A nanobody against a DUF3168 domain-containing protein

The starting design was a nanobody (VHH) with this sequence: EVQLVESGGGLVQPGRSLTLSCAASGFPIEYSLLGWYRQAPGKQRELVAAIHLTLIAYADSVKGRFTISRDNAKNSIYLQMNSLRPEDTALYYCAALPPPRTREYWGQGTQVTVSS

Its target was a DUF3168 domain-containing protein: MVLAVERLLEELKARFDVPVFTKVPRYEAPGLFIRVDAGEPRASTVVSEDTLMAVQVYGGDLDETITLIGRLRQYLMDECYRVNPHIVWWREEAGPHEFPDPDTDTHTRYQLTGVLTTTLDLPA

Predicted complex (target, then binder):
């Protein structure tokens, strides 16, 4: 069984030229990176499940941060379900917005949220 | 208007083959999560086969005997059923979860009866 967060992490690592984590690095954080914070999956249909995702971009440069989360939004809304056989749909709940991380003053953080629908346990 | 219309059911002898078709209208099937389901009398509806892009899955009871396929140009889904057995007797449904997804859509079903 592969969790929805694992499917999204692998896709983002393959598509974007930045590190992708589920937890913010405590030491030597990259200047620009993506963090994915996933809720618990919930069954949607017999063959699919829904997972609430918060996807965050941390950047030291505001323009780079906004550019990256914009590209990320475009991929989620327009492409993911057309290119990854395990991703069925992305439903945006909140678009990109500044969401400060109180544990850092070296990075700006932008966040978007949505529900990722993925296939349940279908073999390739 | 979204519609799924199954066809190709019938009465066949054990060991024979049958092809089911599902014509979709009102949405393109290319990016939809698509499936064939069946329901025998007194039983719950069960998945037979599913397809999404290159991903294909089968119920264990039909693996090696049934094949799901998709023709995007005809906006149609097929189920090739070989080596049919009496336990394959059921009402067969086509279902789709199309983007943008707000609900799953179902056909009305086509009856398959396998008996001597």
């Amino acid at each position: 069984m592969v969790l929805a967060v694992e499917r999204l992490l692998e896709e983002l690592k393959a598509r974007f030229d930045v590190p992708v984590f589920t937890k913010v690095p405590r030491y030597e954080a990259p200047g620009l990176f993506i963090r994915v914070d996933a809720g618990e999956p919930r069954a949607s249909t017999v063959v699919s499940e829904d997972t609430l995702m918060a996807v965050q971009v941390y950047g030291g440069d505001l323009d780079e941060t906004i550019t990256l989360i914009g590209r990320l939004r475009q991929y989620l809304m327009d492409e993911c379900y057309r290119v990854n056989p395990h991703i069925v749909w992305w439903r945006e709940e909140a678009g990109p917005h500044e969401f400060p991380d109180p544990d850092t003053d070296t990075h700006t953080r932008y966040q978007l949220t949505g529900v990722l629908t993925t296939t349940l346990d279908l073999p390739a | 208007e979204v519609q799924l219309v199954e066809s190709g059911g019938g009465l066949v002898q054990p060991g024979r083959s049958l092809t089911l078709s599902c014509a979709a209208s009102g949405f393109p099937i290319e990016y939809s999560l698509l499936g064939w389901y069946r329901q025998a009398p007194g039983k719950q509806r069960e998945l037979v086969a599913a397809i999404h892009l290159t991903l294909i899955a089968y119920a264990d009871s039909v693996k090696g005997r049934f094949t799901i396929s998709r023709d995007n140009a005809k906006n149609s889904i097929y189920l090739q059923m070989n080596s049919l057995r009496p336990e394959d007797t059921a009402l067969y449904y086509c279902a789709a979860l199309p983007p943008p997804r707000t609900r799953e859509y179902w056909g009305q079903g086509t009856q398959v009866t396998v008996s001597s």

Residues are numbered sequentially along each chain, not by an antibody scheme. All structures and binding outcomes were computed, and none was tested by experiment.

The binder sat on a largely nonpolar surface. In CDR1, Tyr31 lay against target Tyr81 and Arg82, and Leu33 against target Val47 and Val88. Framework Tyr37 and Leu47 met target Val46 and Val47. CDR2 covered the target loop around Pro85 and reached Leu122. CDR3 rested on target Trp89, with binder Arg101 also forming a hydrogen bond to target Ser44 and a salt bridge to target Asp50.

1. L33F put an aromatic ring in place of the CDR1 leucine that touched target Val47 and Val88. Carrying L33F, the binder was predicted to bind far worse than the starting design, which remained the working design. No reliable pose emerged, so there were no new contacts to inspect. The space by the valines was probably too tight for a rigid, larger ring.

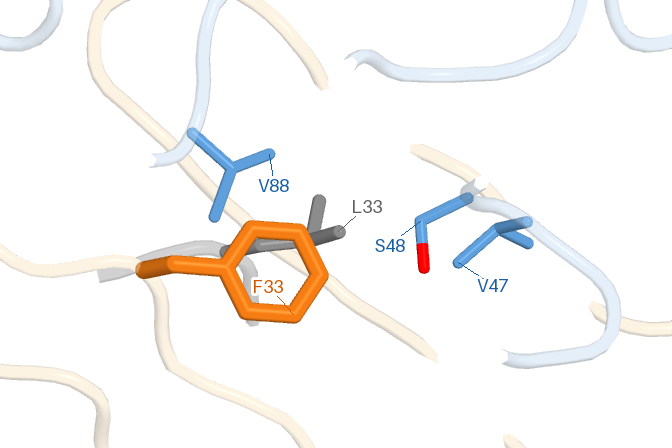
L33F beside target Val47, Ser48 and Val88, with the old side chain gray, the new one orange and target residues blue. These views use one predicted model apiece and draw its polar contacts as dashes; the text goes by what most predictions agree on, which may be fewer bonds.

2. H52N/L55N/P100D introduced small polar side chains into CDR2 and CDR3. His52 had hydrogen-bonded to the backbone of target Pro85, Leu55 had touched target Pro85, His86, Thr119 and Leu122, and Pro100 had met target Trp89. All told, the variant was predicted to bind much more weakly and was dropped. Its placement was uncertain. Losing the leucine's nonpolar bulk was a plausible cause, though the mutations could not be separated.

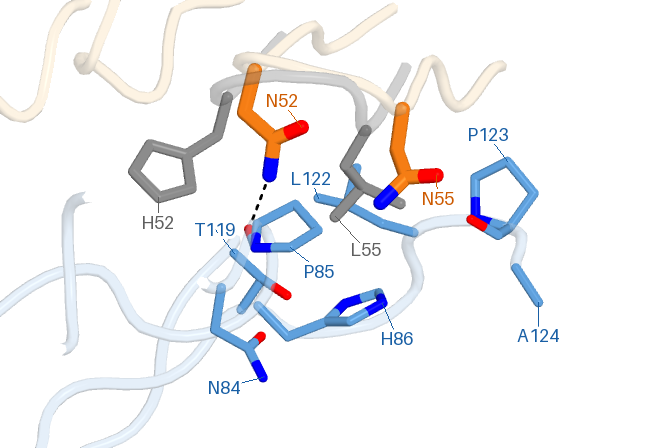
L55N and H52N near target Pro85, His86, Thr119 and Leu122.

3. H52K replaced only the CDR2 histidine that lay on target Pro85 and bonded to its backbone. Predicted binding was enhanced, and this mutant became the working design. Lys52 still touched Pro85 but now hydrogen-bonded to the backbone of target Tyr81, Asn84 and Ile87. Its long chain probably delivered the ammonium group to carbonyl oxygens where the target helix gave way to a loop. That apparently outweighed the contacts lost by binder Leu53 with target Arg82 and by binder Leu55 with target Pro85.

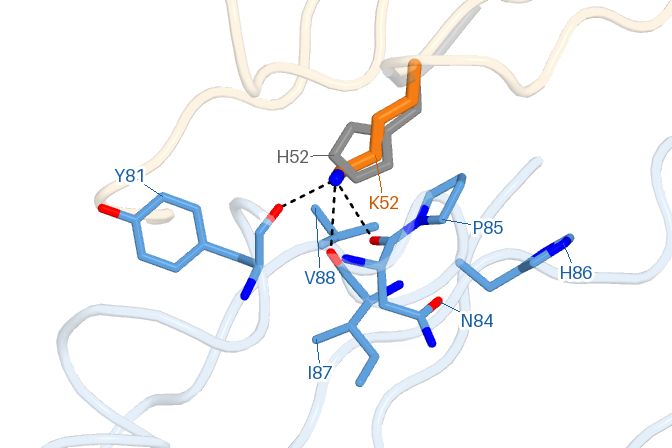
H52K among target Tyr81, Asn84, Pro85 and Ile87.

4. P100K/R101Y/T102R rewrote part of CDR3. In the working design, Pro100 and Arg101 touched target Trp89, Arg101 lay near the like-charged target Arg91, and Thr102 had no lasting contact. With these mutations, the binder was expected to bind about as tightly, so they were not kept. Lys100 reached target Tyr81 as well as Trp89, Tyr101 only grazed Trp89, and Arg102 lay against Trp89 and Arg91. Gains and losses may have cancelled, with the charge repulsion merely moving along the loop.

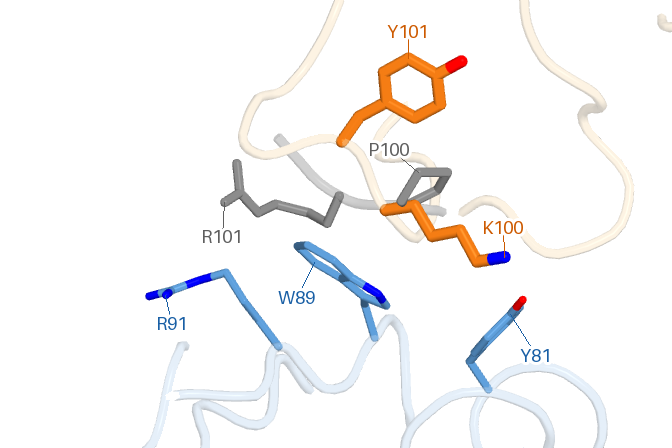
R101Y and P100K with target Tyr81, Trp89 and Arg91.

5. A57I enlarged the CDR2 alanine that touched target Leu122. Carrying A57I, the binder was predicted to bind much like the working design, which stayed unchanged. Ile57 met the same leucine, while binder Leu53 lost target Val83. The branched side chain found no new partner, which may explain why its bulk added little.

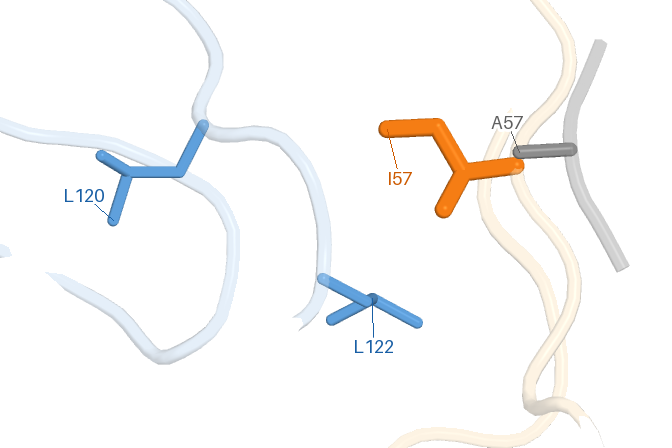
A57I beside target Leu120 and Leu122.

6. P100K/R101F/E104Q changed the CDR3 proline and arginine on target Trp89 and the glutamate on target Thr45. All told, the variant's computed binding was about the same, and it was set aside. Lys100 again spanned target Tyr81 and Trp89, Phe101 only brushed Trp89, and Gln104 stayed on Thr45. Binder Leu33 lost target Val88. Like tyrosine before it, phenylalanine at 101 seemed poorly placed to stack on the tryptophan.

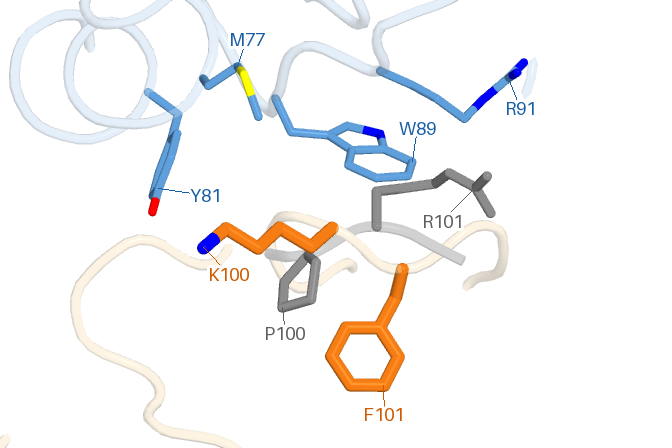
R101F and P100K near target Met77, Tyr81, Trp89 and Arg91.

7. A57M/P100K/T102Q altered Ala57, on target Leu122, Pro100, on target Trp89, and the unengaged Thr102. Modelled binding was enhanced, and all three mutations joined Lys52 in the working design. Met57 bridged target Val47 and Leu122. Lys100 touched target Tyr81 and Trp89, despite the nearby positive charge of target Arg82. Gln102 lay on target Trp89 and Arg91, while binder Arg101 eased away from Trp89. Methionine's reach may have helped, as may glutamine's ability to meet Arg91 without repulsion, but neither was tested alone.

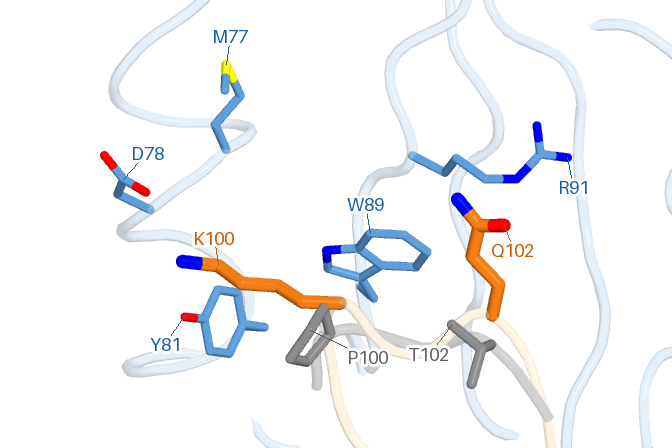
P100K and T102Q with target Tyr81, Trp89 and Arg91.

8. P99M replaced the CDR3 proline resting on target Tyr81 and Trp89. With P99M, the binder was expected to bind less tightly, and proline was retained. Met99 kept both partners, but binder Lys100 lost target Tyr81 and binder Lys52 lost a contact with target Val88. The proline ring probably held the loop in a useful shape that a flexible chain could not maintain.

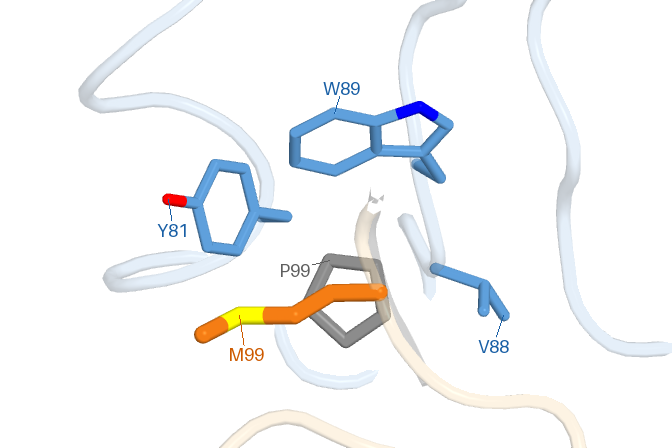
P99M against target Tyr81, Val88 and Trp89.

9. T54D/M57D/E104Q added two acids to CDR2 and removed one from CDR3. Thr54 had skimmed target Pro85, Met57 had touched target Val47 and Leu122, and Glu104 had met target Thr45. Carrying these mutations, the binder was predicted to bind worse than the working design and was discarded. Asp57 hydrogen-bonded to the Leu122 backbone but no longer reached Val47. The other two sites kept their contacts, and binder Leu55 regained Pro85. The new bond may not have repaid the cost of placing a charge on a nonpolar patch.

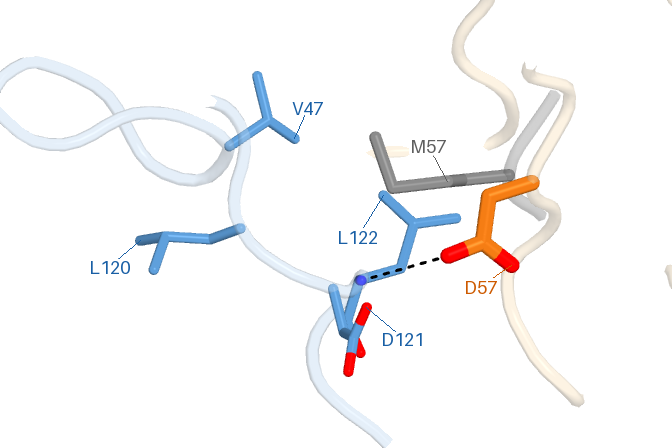
M57D near target Val47, Asp121 and Leu122.

10. Y31H/K52T/L55F changed the tyrosine on target Tyr81 and Arg82, the lysine bonded to the target backbone, and the leucine on target His86 and Thr119. All told, the variant was predicted to bind far more weakly and was not pursued. No dependable complex was obtained. Threonine was presumably too short to reproduce the lysine's hydrogen bonds, although either other mutation could have contributed.

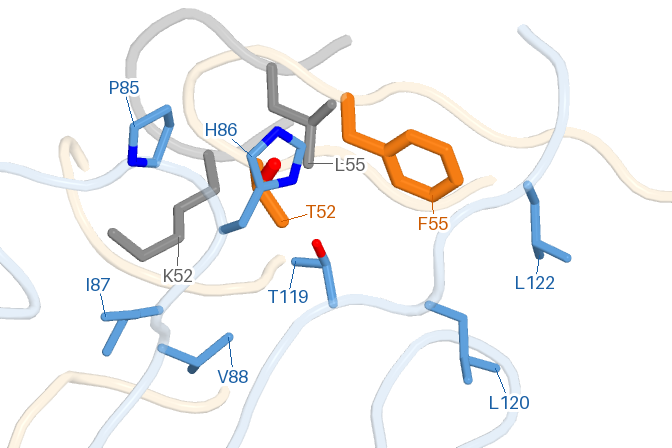
K52T and L55F by target Pro85, His86, Ile87 and Thr119.

11. Y31E/M57V/P99L altered every CDR. Tyr31 and Pro99 had shared target Tyr81, also touching target Arg82 and Trp89 respectively, and Met57 had spanned target Val47 and Leu122. Predicted binding was greatly diminished, and the working design stood. The mutant could not be placed with any certainty. Disturbing both rings that flanked Tyr81 may have been costly, and any attraction between the new glutamate and Arg82 evidently did not compensate.

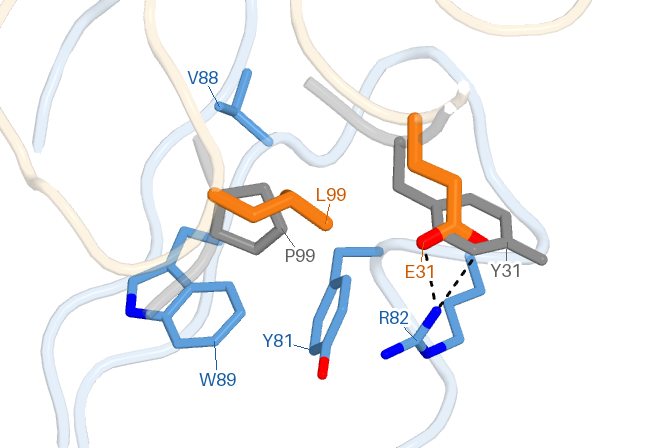
P99L and Y31E around target Tyr81, Arg82 and Trp89.

12. M57D/R101Y/E104L replaced the methionine on target Val47 and Leu122, the arginine just touching target Trp89, and the glutamate on target Thr45. With these mutations, the binder was expected to bind less tightly, and none was kept. Asp57 held only Leu122, Tyr101 had no stable partner, and Leu104 touched Thr45 and Val47. Binder Leu33 and Lys52 lost target Val88, and binder Leu47 lost target Val47. As in variant 9, aspartate at 57 was a likely but unproven cause.

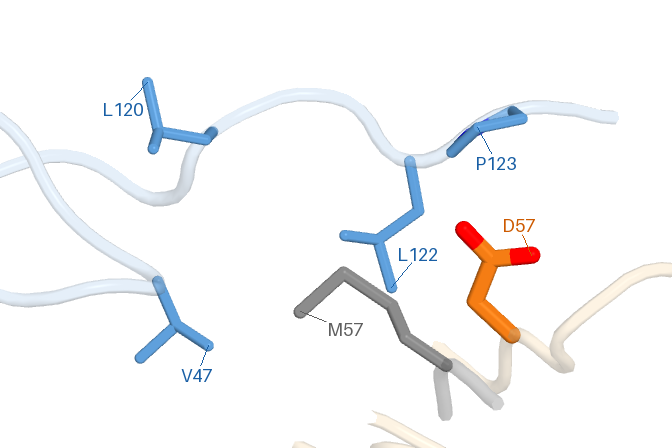
M57D with target Val47, Leu120, Leu122 and Pro123.

13. L33V shortened the CDR1 leucine, which by then touched target Val47, Val88 and Thr119. Carrying L33V, the binder was predicted to bind worse than the working design, so leucine stayed. Val33 reached the valines but not Thr119. Binder Lys52 lost Val88 and binder Met57 lost Val47, though binder Leu97 gained target Thr45. Together with L33F, this suggested a site sized for leucine, underfilled by valine and crowded by phenylalanine.

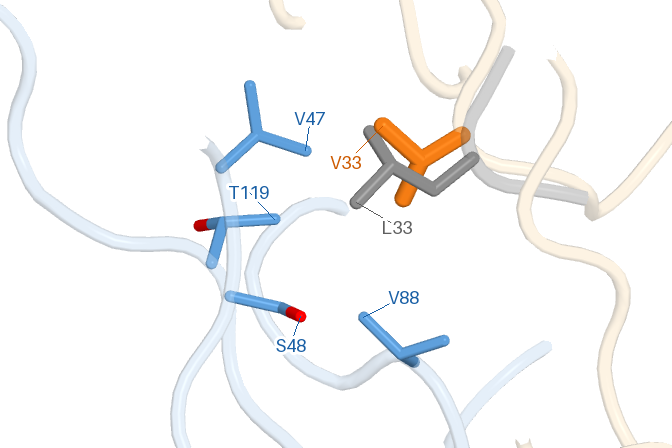
L33V beside target Val47, Val88 and Thr119.

14. L53V/K100E/R101A trimmed the leucine on target Val83 and Pro85, reversed the charge of the lysine on target Tyr81 and Trp89, and removed the arginine grazing Trp89. All told, the variant was computed to bind much more weakly and was rejected. Val53 scarcely reached Pro85, Glu100 kept only Trp89, and Ala101 made no lasting contact. Binder Lys52 lost its bond to target Asn84, and binder Gln102 left target Trp89 and Arg91. Both CDR2 and CDR3 appeared to loosen, with no single mutation clearly responsible.

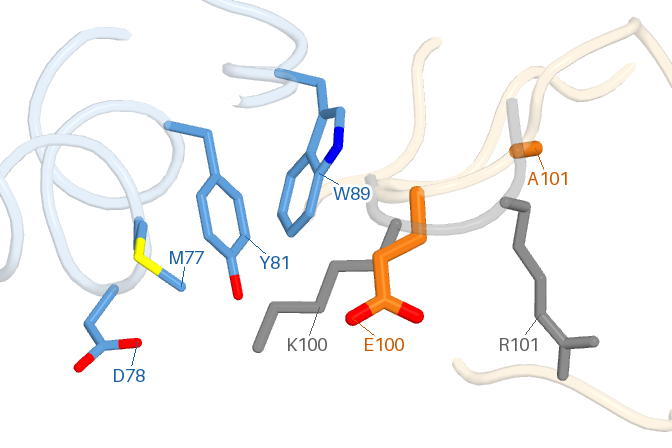
K100E and R101A near target Asp78, Tyr81 and Trp89.

15. I29V/P98V/R101Y changed Ile29 in CDR1 and Pro98 in CDR3, neither in steady contact with the target, and Arg101, which brushed target Trp89. Predicted binding was enhanced, and the mutant became the working design. The new side chains' contacts did not explain this: Val98 only grazed Trp89, and Val29 and Tyr101 had no regular partners. Elsewhere, binder Leu97 gained Trp89 and binder Gln102 hydrogen-bonded to the backbone of target Trp90. Binder Pro99 lost Trp89, and binder Leu33 and Lys52 lost target Val88. Replacing Pro98 may have let CDR3 settle along the target strand, but that mutation was not isolated.

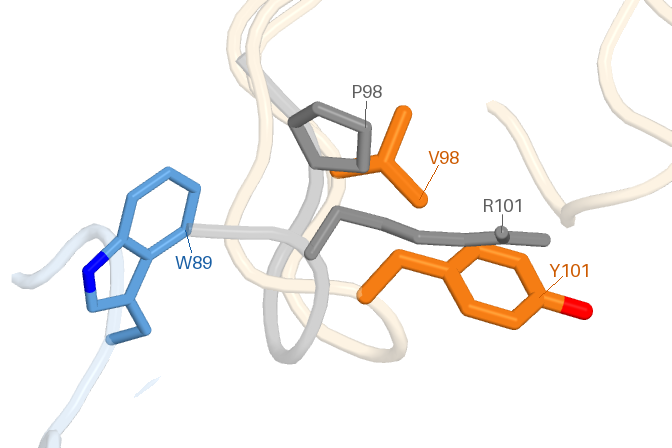
P98V and R101Y beside target Trp89.

16. T54D/Q102S/E104Q shortened the glutamine that lay on target Trp89 and Arg91 and bonded to target Trp90. Thr54 and Glu104 had only light contact with target Pro85 and Thr45, respectively. With these mutations, the binder was expected to bind less tightly, and the working design was retained. Ser102 lost the hydrogen bond and hardly reached Trp89 or Arg91. Asp54 still skimmed Pro85, and Gln104 rested on Thr45. Binder Leu97 left Trp89, while the contacts lost in variant 15 returned. Serine was probably too short to hold the strand, though the other mutations may have mattered.

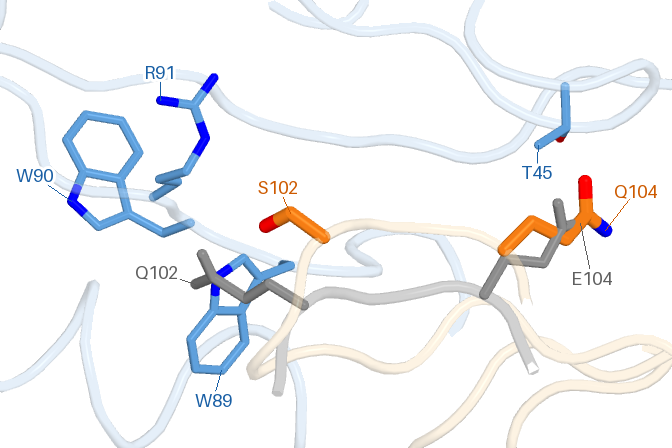
Q102S and E104Q with target Thr45, Trp89, Trp90 and Arg91.

The best design was variant 15, carrying I29V/H52K/A57M/P98V/P100K/R101Y/T102Q. Its interface was modelled with confidence, and it was predicted to bind far better than the start.

Final sequence: EVQLVESGGGLVQPGRSLTLSCAASGFPVEYSLLGWYRQAPGKQRELVAAIKLTLIMYADSVKGRFTISRDNAKNSIYLQMNSLRPEDTALYYCAALVPKYQREYWGQGTQVTVSS

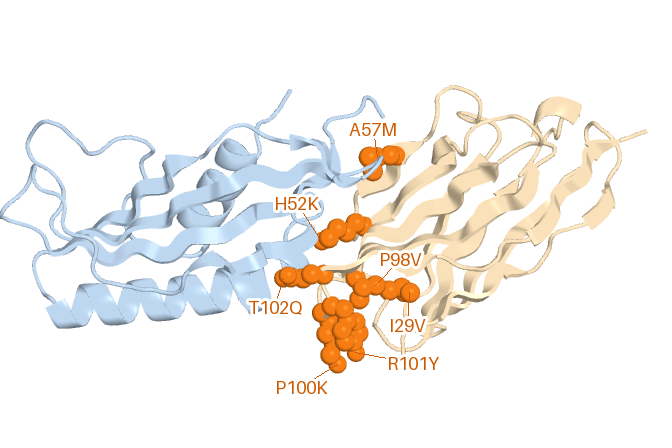
The final complex, with the target pale blue, the binder pale orange and side chains that differ from the start as orange spheres.

For this target, the predictions favored closely fitted nonpolar packing combined with hydrogen bonds to exposed backbone. The clearest preferences were binder Lys52, reaching the backbone of target Tyr81, Asn84 and Ile87, binder Leu33, fitting against target Val47 and Thr119, and a rigid binder Pro99 on target Tyr81. Combined mutations gave less direct support to an aromatic Tyr31, leucines at 53 and 55 around the target's Pro85 loop, a long nonpolar residue at 57 by target Leu122, and a neutral glutamine at 102 along target Trp89 to Arg91. Aromatic rings at binder position 101 found little to touch. The predictions disfavored resizing Leu33 or replacing Pro99, along with variants carrying short polar residues at 52, serine at 102, or acids at 31, 54, 57 or 100.